An antibody Fv against a plasmid maintenance system killer protein

The surface covered by the binder on this target, a plasmid maintenance system killer protein from Bacilli, centred on an acidic loop and the tyrosine-bearing strands beside it. The binder was an antibody Fv with a heavy and a light chain. All structures and binding effects were predictions from modelled interfaces, and none was measured.

Target sequence: MKIYSTTKLLKILRSKELMNKRFGSKRGTLIQRRITEFKAADTLEDIKHLPPQRLHKLTGNRANEFAVNVNENYRIVFYALDVNDEITVNKHKAVSVYIKEVVDYHEA

Starting design: VH: QVQLQQSGPELVKPGVSVKISCKASGYTFTEYKLYWVKQRPGQGLEWIGWINLLLDKIKYNEKFKGKATLTADTSSSTASMQLSSLTSEDSAVYFCARSVYNALVYWGQGTSVTVSS VL: DIVLTQSPASLAVSLGQRATISCRASESLYKNGEELLNWYQQKPGQPPKLLIYRASNLESGIPARFSGSGSRTDFTLTINPVEADDVATYYCQQNNNKTVTFGSGTKLEIK

In silico complex, binder last:
Amino acid sequence: MKIYSTTKLLKILRSKELMNKRFGSKRGTLIQRRITEFKAADTLEDIKHLPPQRLHKLTGNRANEFAVNVNENYRIVFYALDVNDEITVNKHKAVSVYIKEVVDYHEA
Amino acid sequence: QVQLQQSGPELVKPGVSVKISCKASGYTFTEYKLYWVKQRPGQGLEWIGWINLLLDKIKYNEKFKGKATLTADTSSSTASMQLSSLTSEDSAVYFCARSVYNALVYWGQGTSVTVSS
Amino acid sequence: DIVLTQSPASLAVSLGQRATISCRASESLYKNGEELLNWYQQKPGQPPKLLIYRASNLESGIPARFSGSGSRTDFTLTINPVEADDVATYYCQQNNNKTVTFGSGTKLEIK
């Protein structure tokens, strides 16, 4: 799947140095592993709801958003996008992702 | 409820520019694509372009490159289209529309532009 | 560019009969498990109204007498039975995230 994000976050996610500064070496490696898994998937259906990924759809005001776990404390929050680059909640129609944030789930 | 409210009719002279606005409400403006469509009197529908605010992308129909310029103001939830160097061929009703997936589900009421000599 | 050829250009149908409108694409509209062809109704002085999305899915609030079928390059809108409220122009439309194309339209009248 293709990876989109804000210019600022995308710059961080593409640099080992910036990843280490922002998230630390260990967490940065785990974040990069999740991104590699996204890139290898054909659709969001290929990302598992079981550990370590724990793909899940958010609820309430965030019902258009998905998350995957980085570790017990951190997650990647994103939109799933269809072939028209529009937001979808349908995993098998999702062919790209827009990463909104990488957050501590205690802060969210 | 999703609403797209367009600016009022324009009567303009050849060679000037006009700016048509489309104010969105009832949804998160930055999360969806917005489309612009032209319809000349008694004629069919013609796509002008779309803006994707989430991805910061704009796509134009090649026919309208240099004629139409698409912009958006996220603070006012307003999309705009500027038409330049107007001729009688630009006399039409112009629609904004919001897609769901790839279908144009929500439409503005249309803005009539009349170019008179 | 994708060309949509709509036929007929105009159609007169008796009340209670079936109307059939054809849309042919210059290339397949099949992408990622979906037929990317939509149908709209337009009445004078109004914006277009979505009837059918992705070839065969009825839009919410549209009467079940409207239906869509077809695949790849050949698509059909069927109105059965035709009612007086159906006097309008009908457009097919493709949207493949690169370009958007509308058919030339079919004007439906009651005979």

Residues were numbered sequentially along each chain, without an antibody numbering scheme. The target's loop ran from D82 to I87, near Y4, Y79 and Y98. Each candidate made one substitution in the running best, initially the starting design, and was compared with it.

The first candidate changed L to E at heavy position 55, in CDR-H2, and was much less likely to bind, by the model. The leucine had rested against the target's Y4, D85 and Y98, whereas the glutamate left no reliable pose. A carboxylate probably suited neither the aromatic rings nor the negative charge of D85.

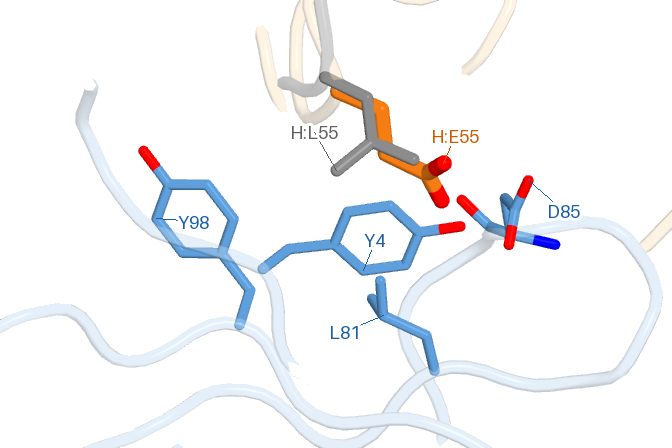
Heavy L to E at position 55, laid onto the earlier design's pose near the target's Y4, L81, D85 and Y98, with the old side chain gray, the new one orange and target residues blue. Here and below, any dashes link polar atoms that lie close in one sampled model; some don't hold up in repeat predictions, and the text doesn't count them.

Changing Y to G at heavy position 101, in CDR-H3, left the predicted chance of binding about the same. Packing against the target's D82 disappeared, but the backbone hydrogen bonds to its N84 and E86 survived. The ring therefore seemed to contribute little overall.

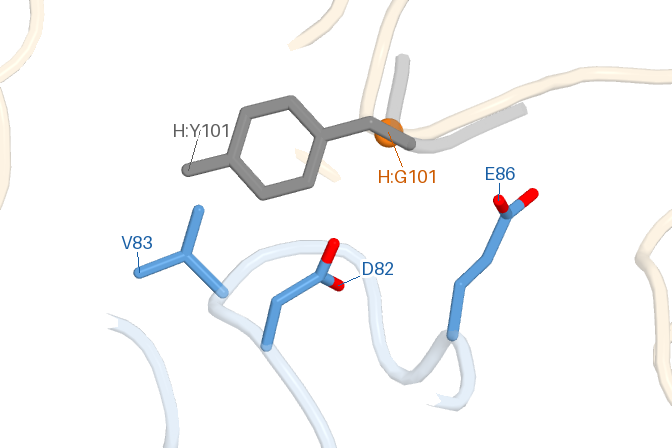
Heavy Y to G at position 101, with the target's D82, V83 and E86.

With E to K at heavy position 31, in CDR-H1, the model found binding about as likely as before. The glutamate had hydrogen-bonded to the target's Y79 and packed against I87, while the lysine lay against both. Either long side chain apparently served, whatever its charge.

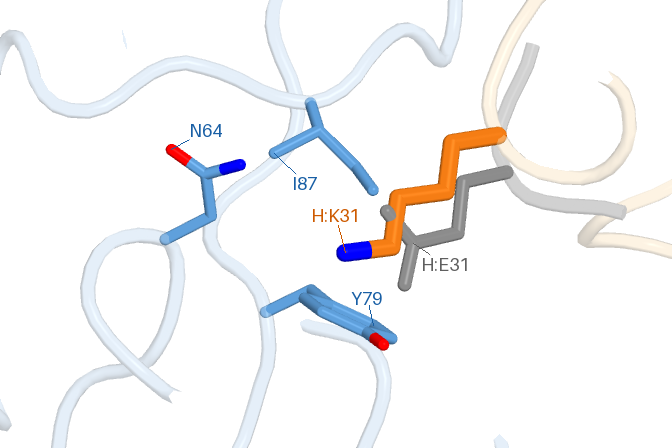
Heavy E to K at position 31, with the target's N64, Y79 and I87.

The substitution K to S at heavy position 57, in CDR-H2, made binding less likely, by the model. The lysine had only grazed the target's Y4, yet the serine version had no dependable pose. That faint contact did not explain the loss, though a positive charge near the acidic loop may have helped.

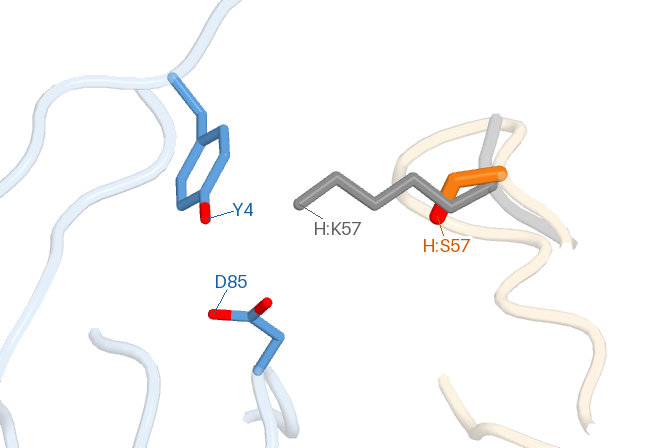
Heavy K to S at position 57, with the target's Y4 and D85.

A candidate with L to M at heavy position 55 was predicted to be much less likely to bind. Leucine's packing against the target's Y4, D85 and Y98 gave way to an uncertain placement. Since methionine is also hydrophobic, this result and the glutamate one together suggested a need for leucine's compact, branched shape.

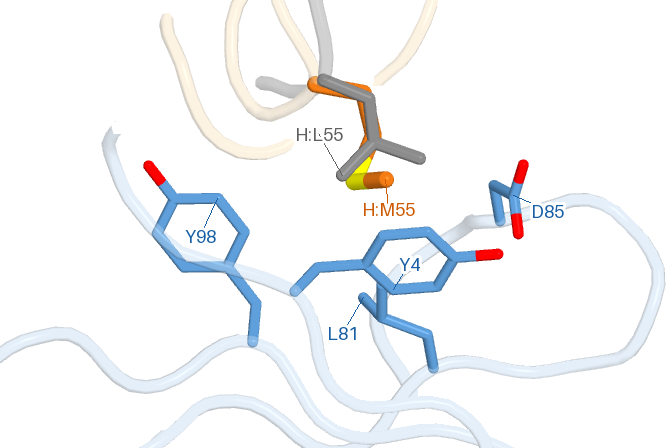
Heavy L to M at position 55, with the target's Y4, L81, D85 and Y98.

Changing Y to N at heavy position 101 made the design more likely to bind, by the model, and it became the running best. The tyrosine had packed on the target's D82 and made backbone hydrogen bonds to N84 and E86, while the asparagine merely brushed E86. Heavy K33 and Y35 also each lost a hydrogen bond to N84. These contacts did not explain the gain, and neither did removal of the ring alone, since glycine had made no difference.

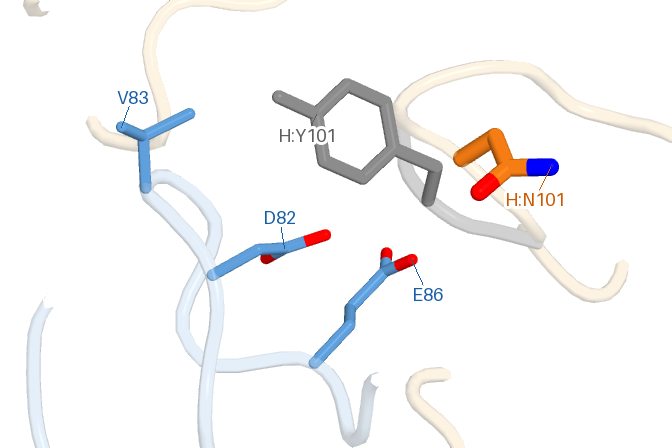
Heavy Y to N at position 101, with the target's D82, V83 and E86.

For Y to F at heavy position 32, in CDR-H1, the modelled likelihood of binding hardly moved. The tyrosine had just reached the target's N64, and phenylalanine made no lasting contact. The hydroxyl appeared dispensable in this design.

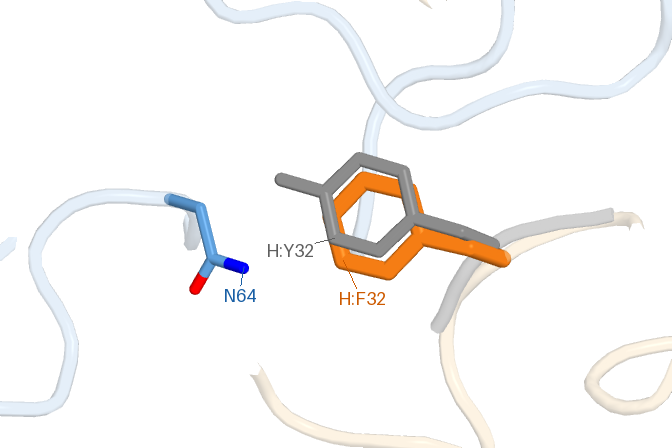
Heavy Y to F at position 32, with the target's N64.

The next candidate, Y to A at heavy position 35, was about as likely to bind as the running best, by the model. A marginal contact with the target's E86 vanished, while heavy N101 gained a backbone hydrogen bond to that residue. The ring seemed to matter little at this stage, or its loss was offset.

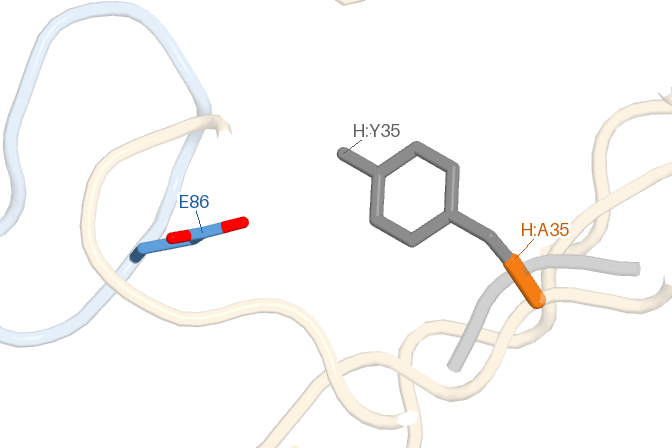
Heavy Y to A at position 35, with the target's E86.

Substituting N to P at heavy position 52, in CDR-H2, lowered the predicted likelihood of binding. The asparagine had hydrogen-bonded to the backbone of the target's D85, but proline, which has no donor, made no stable contact. Heavy K57 gained packing on the target's Y4, but light N32 lost its packing on V83, and heavy E31 came near the like-charged E65. The missing bond and a shifted fit were both plausible causes.

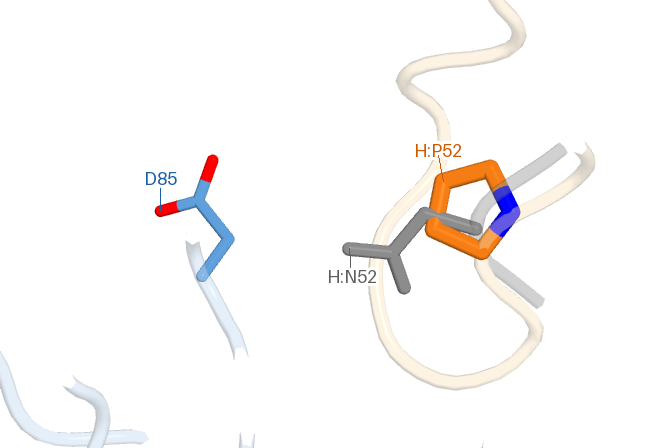
Heavy N to P at position 52, with the target's D85.

With L to P at heavy position 54, also in CDR-H2, binding became far less likely, by the model. The leucine had nestled against the target's Y79, I87 and Y98, and with proline the complex could not be placed reliably. Proline probably covered less of this hydrophobic patch and may have distorted the binder's loop.

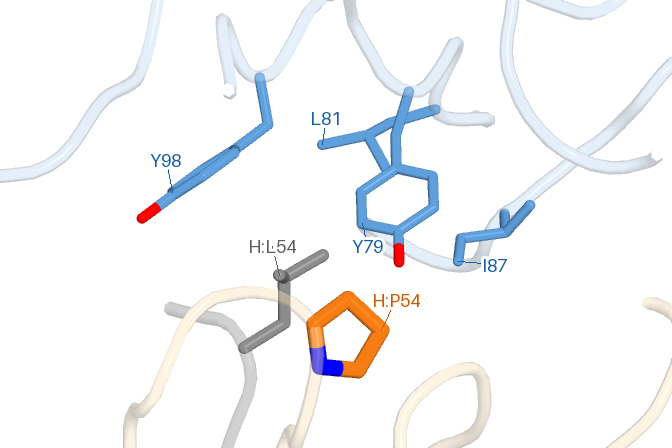
Heavy L to P at position 54, with the target's Y79, L81, I87 and Y98.

The model judged L to R at heavy position 54 much less likely to bind. Again the packing against the target's Y79, I87 and Y98 gave way to an uncertain pose. Arginine is long and charged, so both substitutions here pointed to a site that preferred a compact hydrophobic side chain able to fill it.

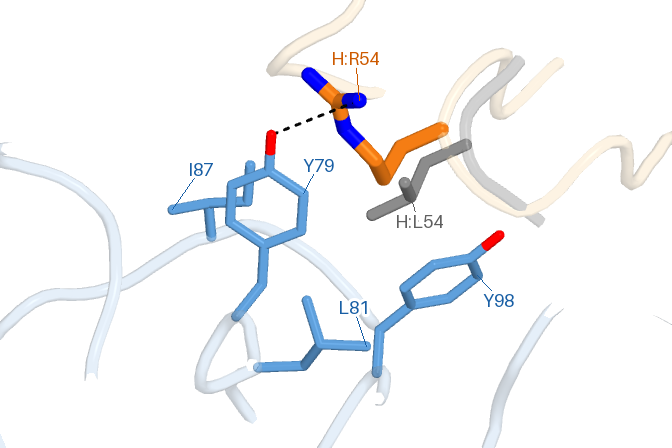
Heavy L to R at position 54, with the target's Y79, L81, I87 and Y98.

Changing L to Y at light position 36, in CDR-L1, made no real difference to how likely binding was, by the model. The leucine had skimmed the target's V83, and the tyrosine skimmed V83 and N84. Heavy K57 no longer sat near the target's like-charged K2, without evident benefit. The larger ring apparently fitted but found little to grip.

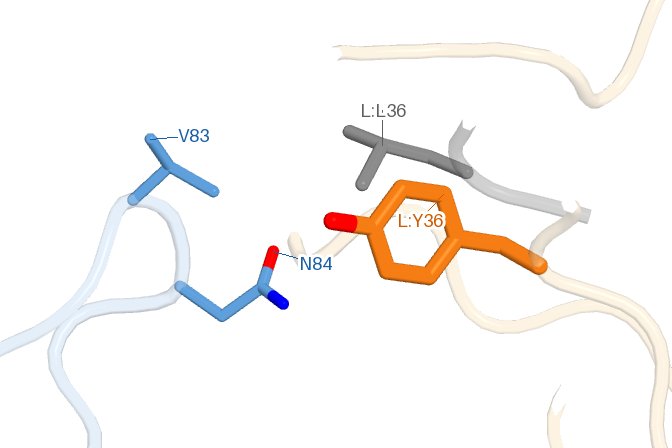
Light L to Y at position 36, with the target's V83 and N84.

A candidate carrying K to G at heavy position 57 was less likely to bind, by the model. In the running best this lysine lay near the target's K2, and glycine had no persistent contact. Removing a possible repulsion should have helped, so the contacts did not account for the result. As with serine, the lysine's length or charge seemed to be missed.

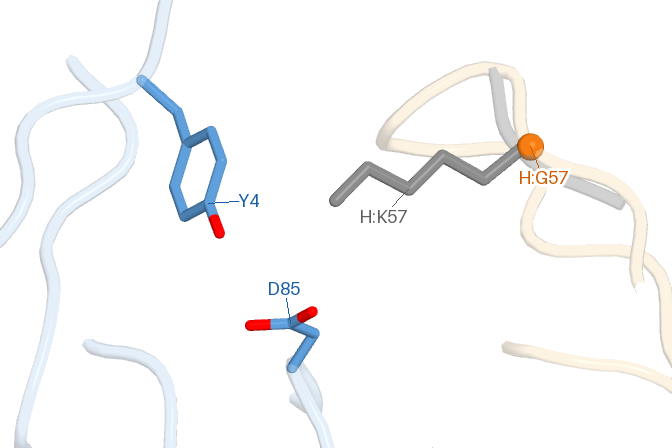
Heavy K to G at position 57, with the target's Y4 and D85.

After N to W at heavy position 101, the predicted likelihood of binding fell sharply. The asparagine had lightly touched the target's E86, while tryptophan gave no trustworthy pose. Tyrosine had been accommodated here, so the larger double ring may have exceeded the available room.

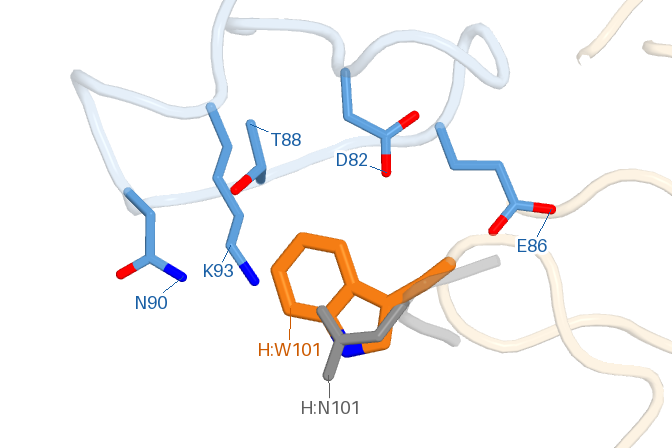
Heavy N to W at position 101, with the target's D82, E86, T88, N90 and K93.

The substitution N to A at light position 95, in CDR-L3, was more likely to bind, by the model, and joined heavy N101 in the running best. The asparagine had only grazed the target's N84, whereas the alanine hydrogen-bonded to it through its backbone. Light K98 gained a backbone hydrogen bond to N84 and a salt bridge with D85, and heavy N102 gained a hydrogen bond to D82, although light N97 stopped packing on N84. The smaller side chain probably let CDR-L3 settle more closely against the acidic loop.

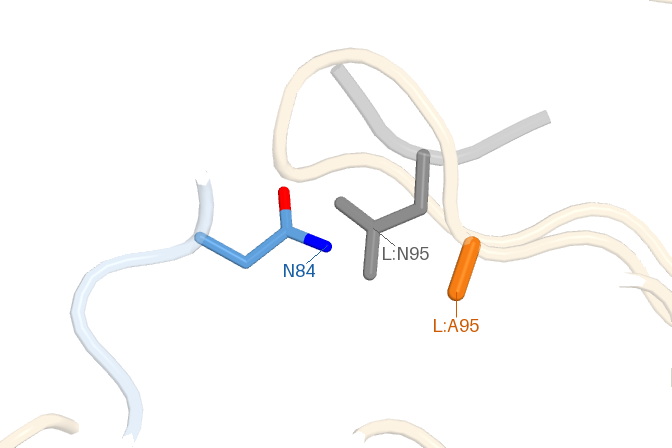
Light N to A at position 95, with the target's N84.

With Y to F at light position 30, in CDR-L1, the design was neither clearly more nor less likely to bind, by the model. Neither ring made sustained contact with the target, so the hydroxyl presumably had no partner there to lose.

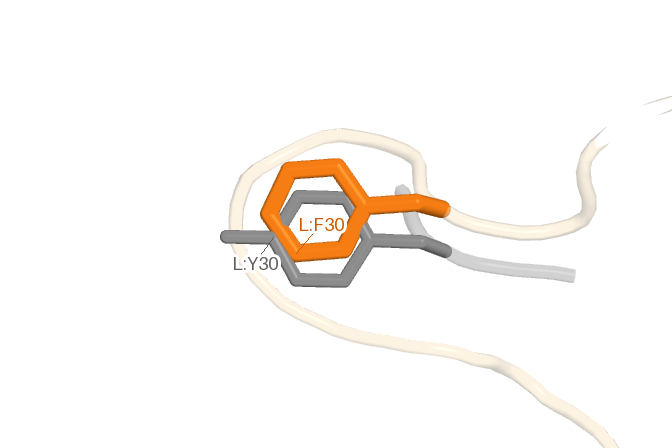
Light Y to F at position 30, with no target residue close enough to draw.

Changing E to N at light position 35, in the same loop, left the modelled chance of binding essentially unchanged. Neither side chain engaged the target consistently, which probably explained why removing the charge mattered so little.

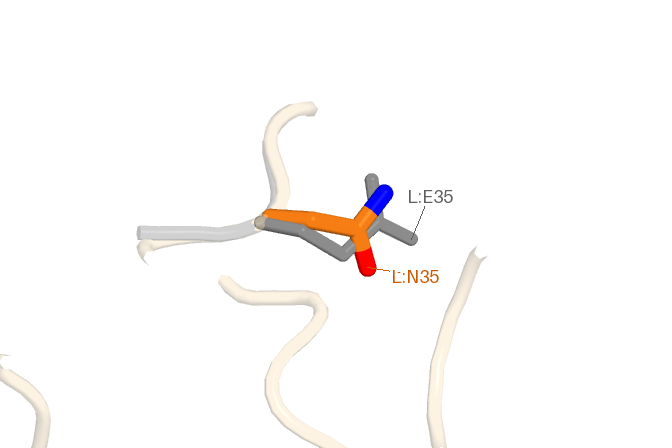
Light E to N at position 35, with no target residue close enough to draw.

A candidate with Y to R at heavy position 35 was far less likely to bind, by the model. The tyrosine by now hydrogen-bonded to the target's E86, and arginine replaced that with a salt bridge. However, heavy N102 lost its hydrogen bond to D82, and light K98 lost its backbone hydrogen bond to N84 and its salt bridge with D85. Given that alanine had been tolerated earlier, the long charged side chain probably disturbed the surrounding network.

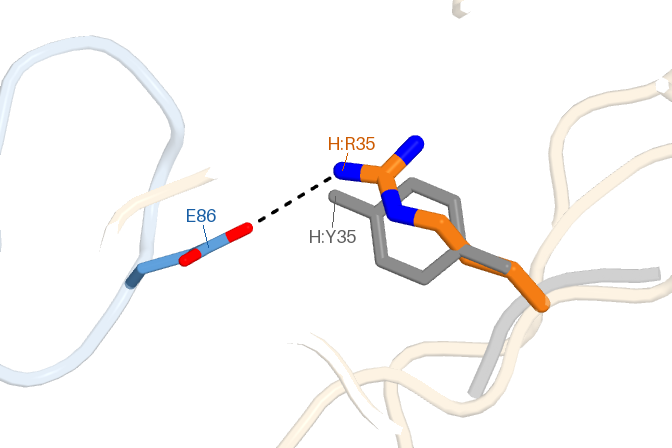
Heavy Y to R at position 35, with the target's E86.

The overall best design carried Y to N at heavy position 101 and N to A at light position 95. By the model it was much more likely to bind than the starting design, with moderate confidence in the interface.

Final design: VH: QVQLQQSGPELVKPGVSVKISCKASGYTFTEYKLYWVKQRPGQGLEWIGWINLLLDKIKYNEKFKGKATLTADTSSSTASMQLSSLTSEDSAVYFCARSVNNALVYWGQGTSVTVSS VL: DIVLTQSPASLAVSLGQRATISCRASESLYKNGEELLNWYQQKPGQPPKLLIYRASNLESGIPARFSGSGSRTDFTLTINPVEADDVATYYCQQANNKTVTFGSGTKLEIK

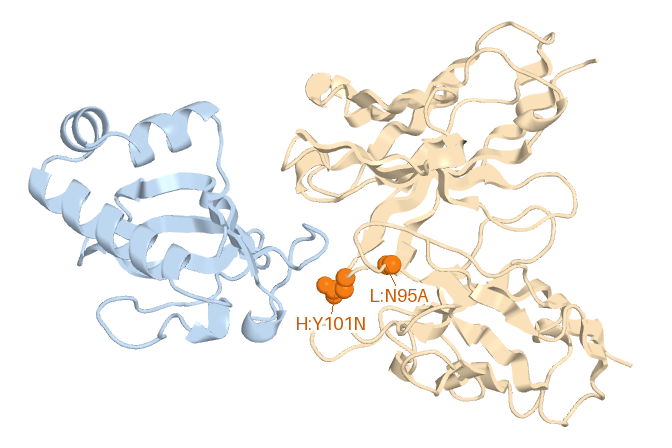
The whole final complex, with the target pale blue, the binder pale orange and the side chains that differ from the start as orange spheres.

The predictions favored a binder that covered the target's hydrophobic patch and surrounded its acidic loop with polar partners. On the patch, they favored leucine at heavy 54, against the target's Y79, I87 and Y98, and at heavy 55, against Y4, L81, D85 and Y98. At the loop, they favored asparagine at heavy 52 for the backbone of D85, and lysine at heavy 57, which formed a salt bridge with D85 in the final design. A modest polar asparagine did best at heavy 101, and a small alanine did better than asparagine at light 95. Heavy K33, S99 and N102 and light K98 also bonded to the loop, and light E34 paired with the target's K93, but these positions were never varied.

Heavy 31 and 32 and light 30, 35 and 36 tolerated the substitutions tried, without gain. The predictions disfavored charged residues at heavy 54 and 55, methionine at heavy 55, proline at heavy 52 or 54, short side chains at heavy 57 and tryptophan at heavy 101. They also disfavored arginine at heavy 35, whose new salt bridge came with the loss of other bonds to the acidic loop.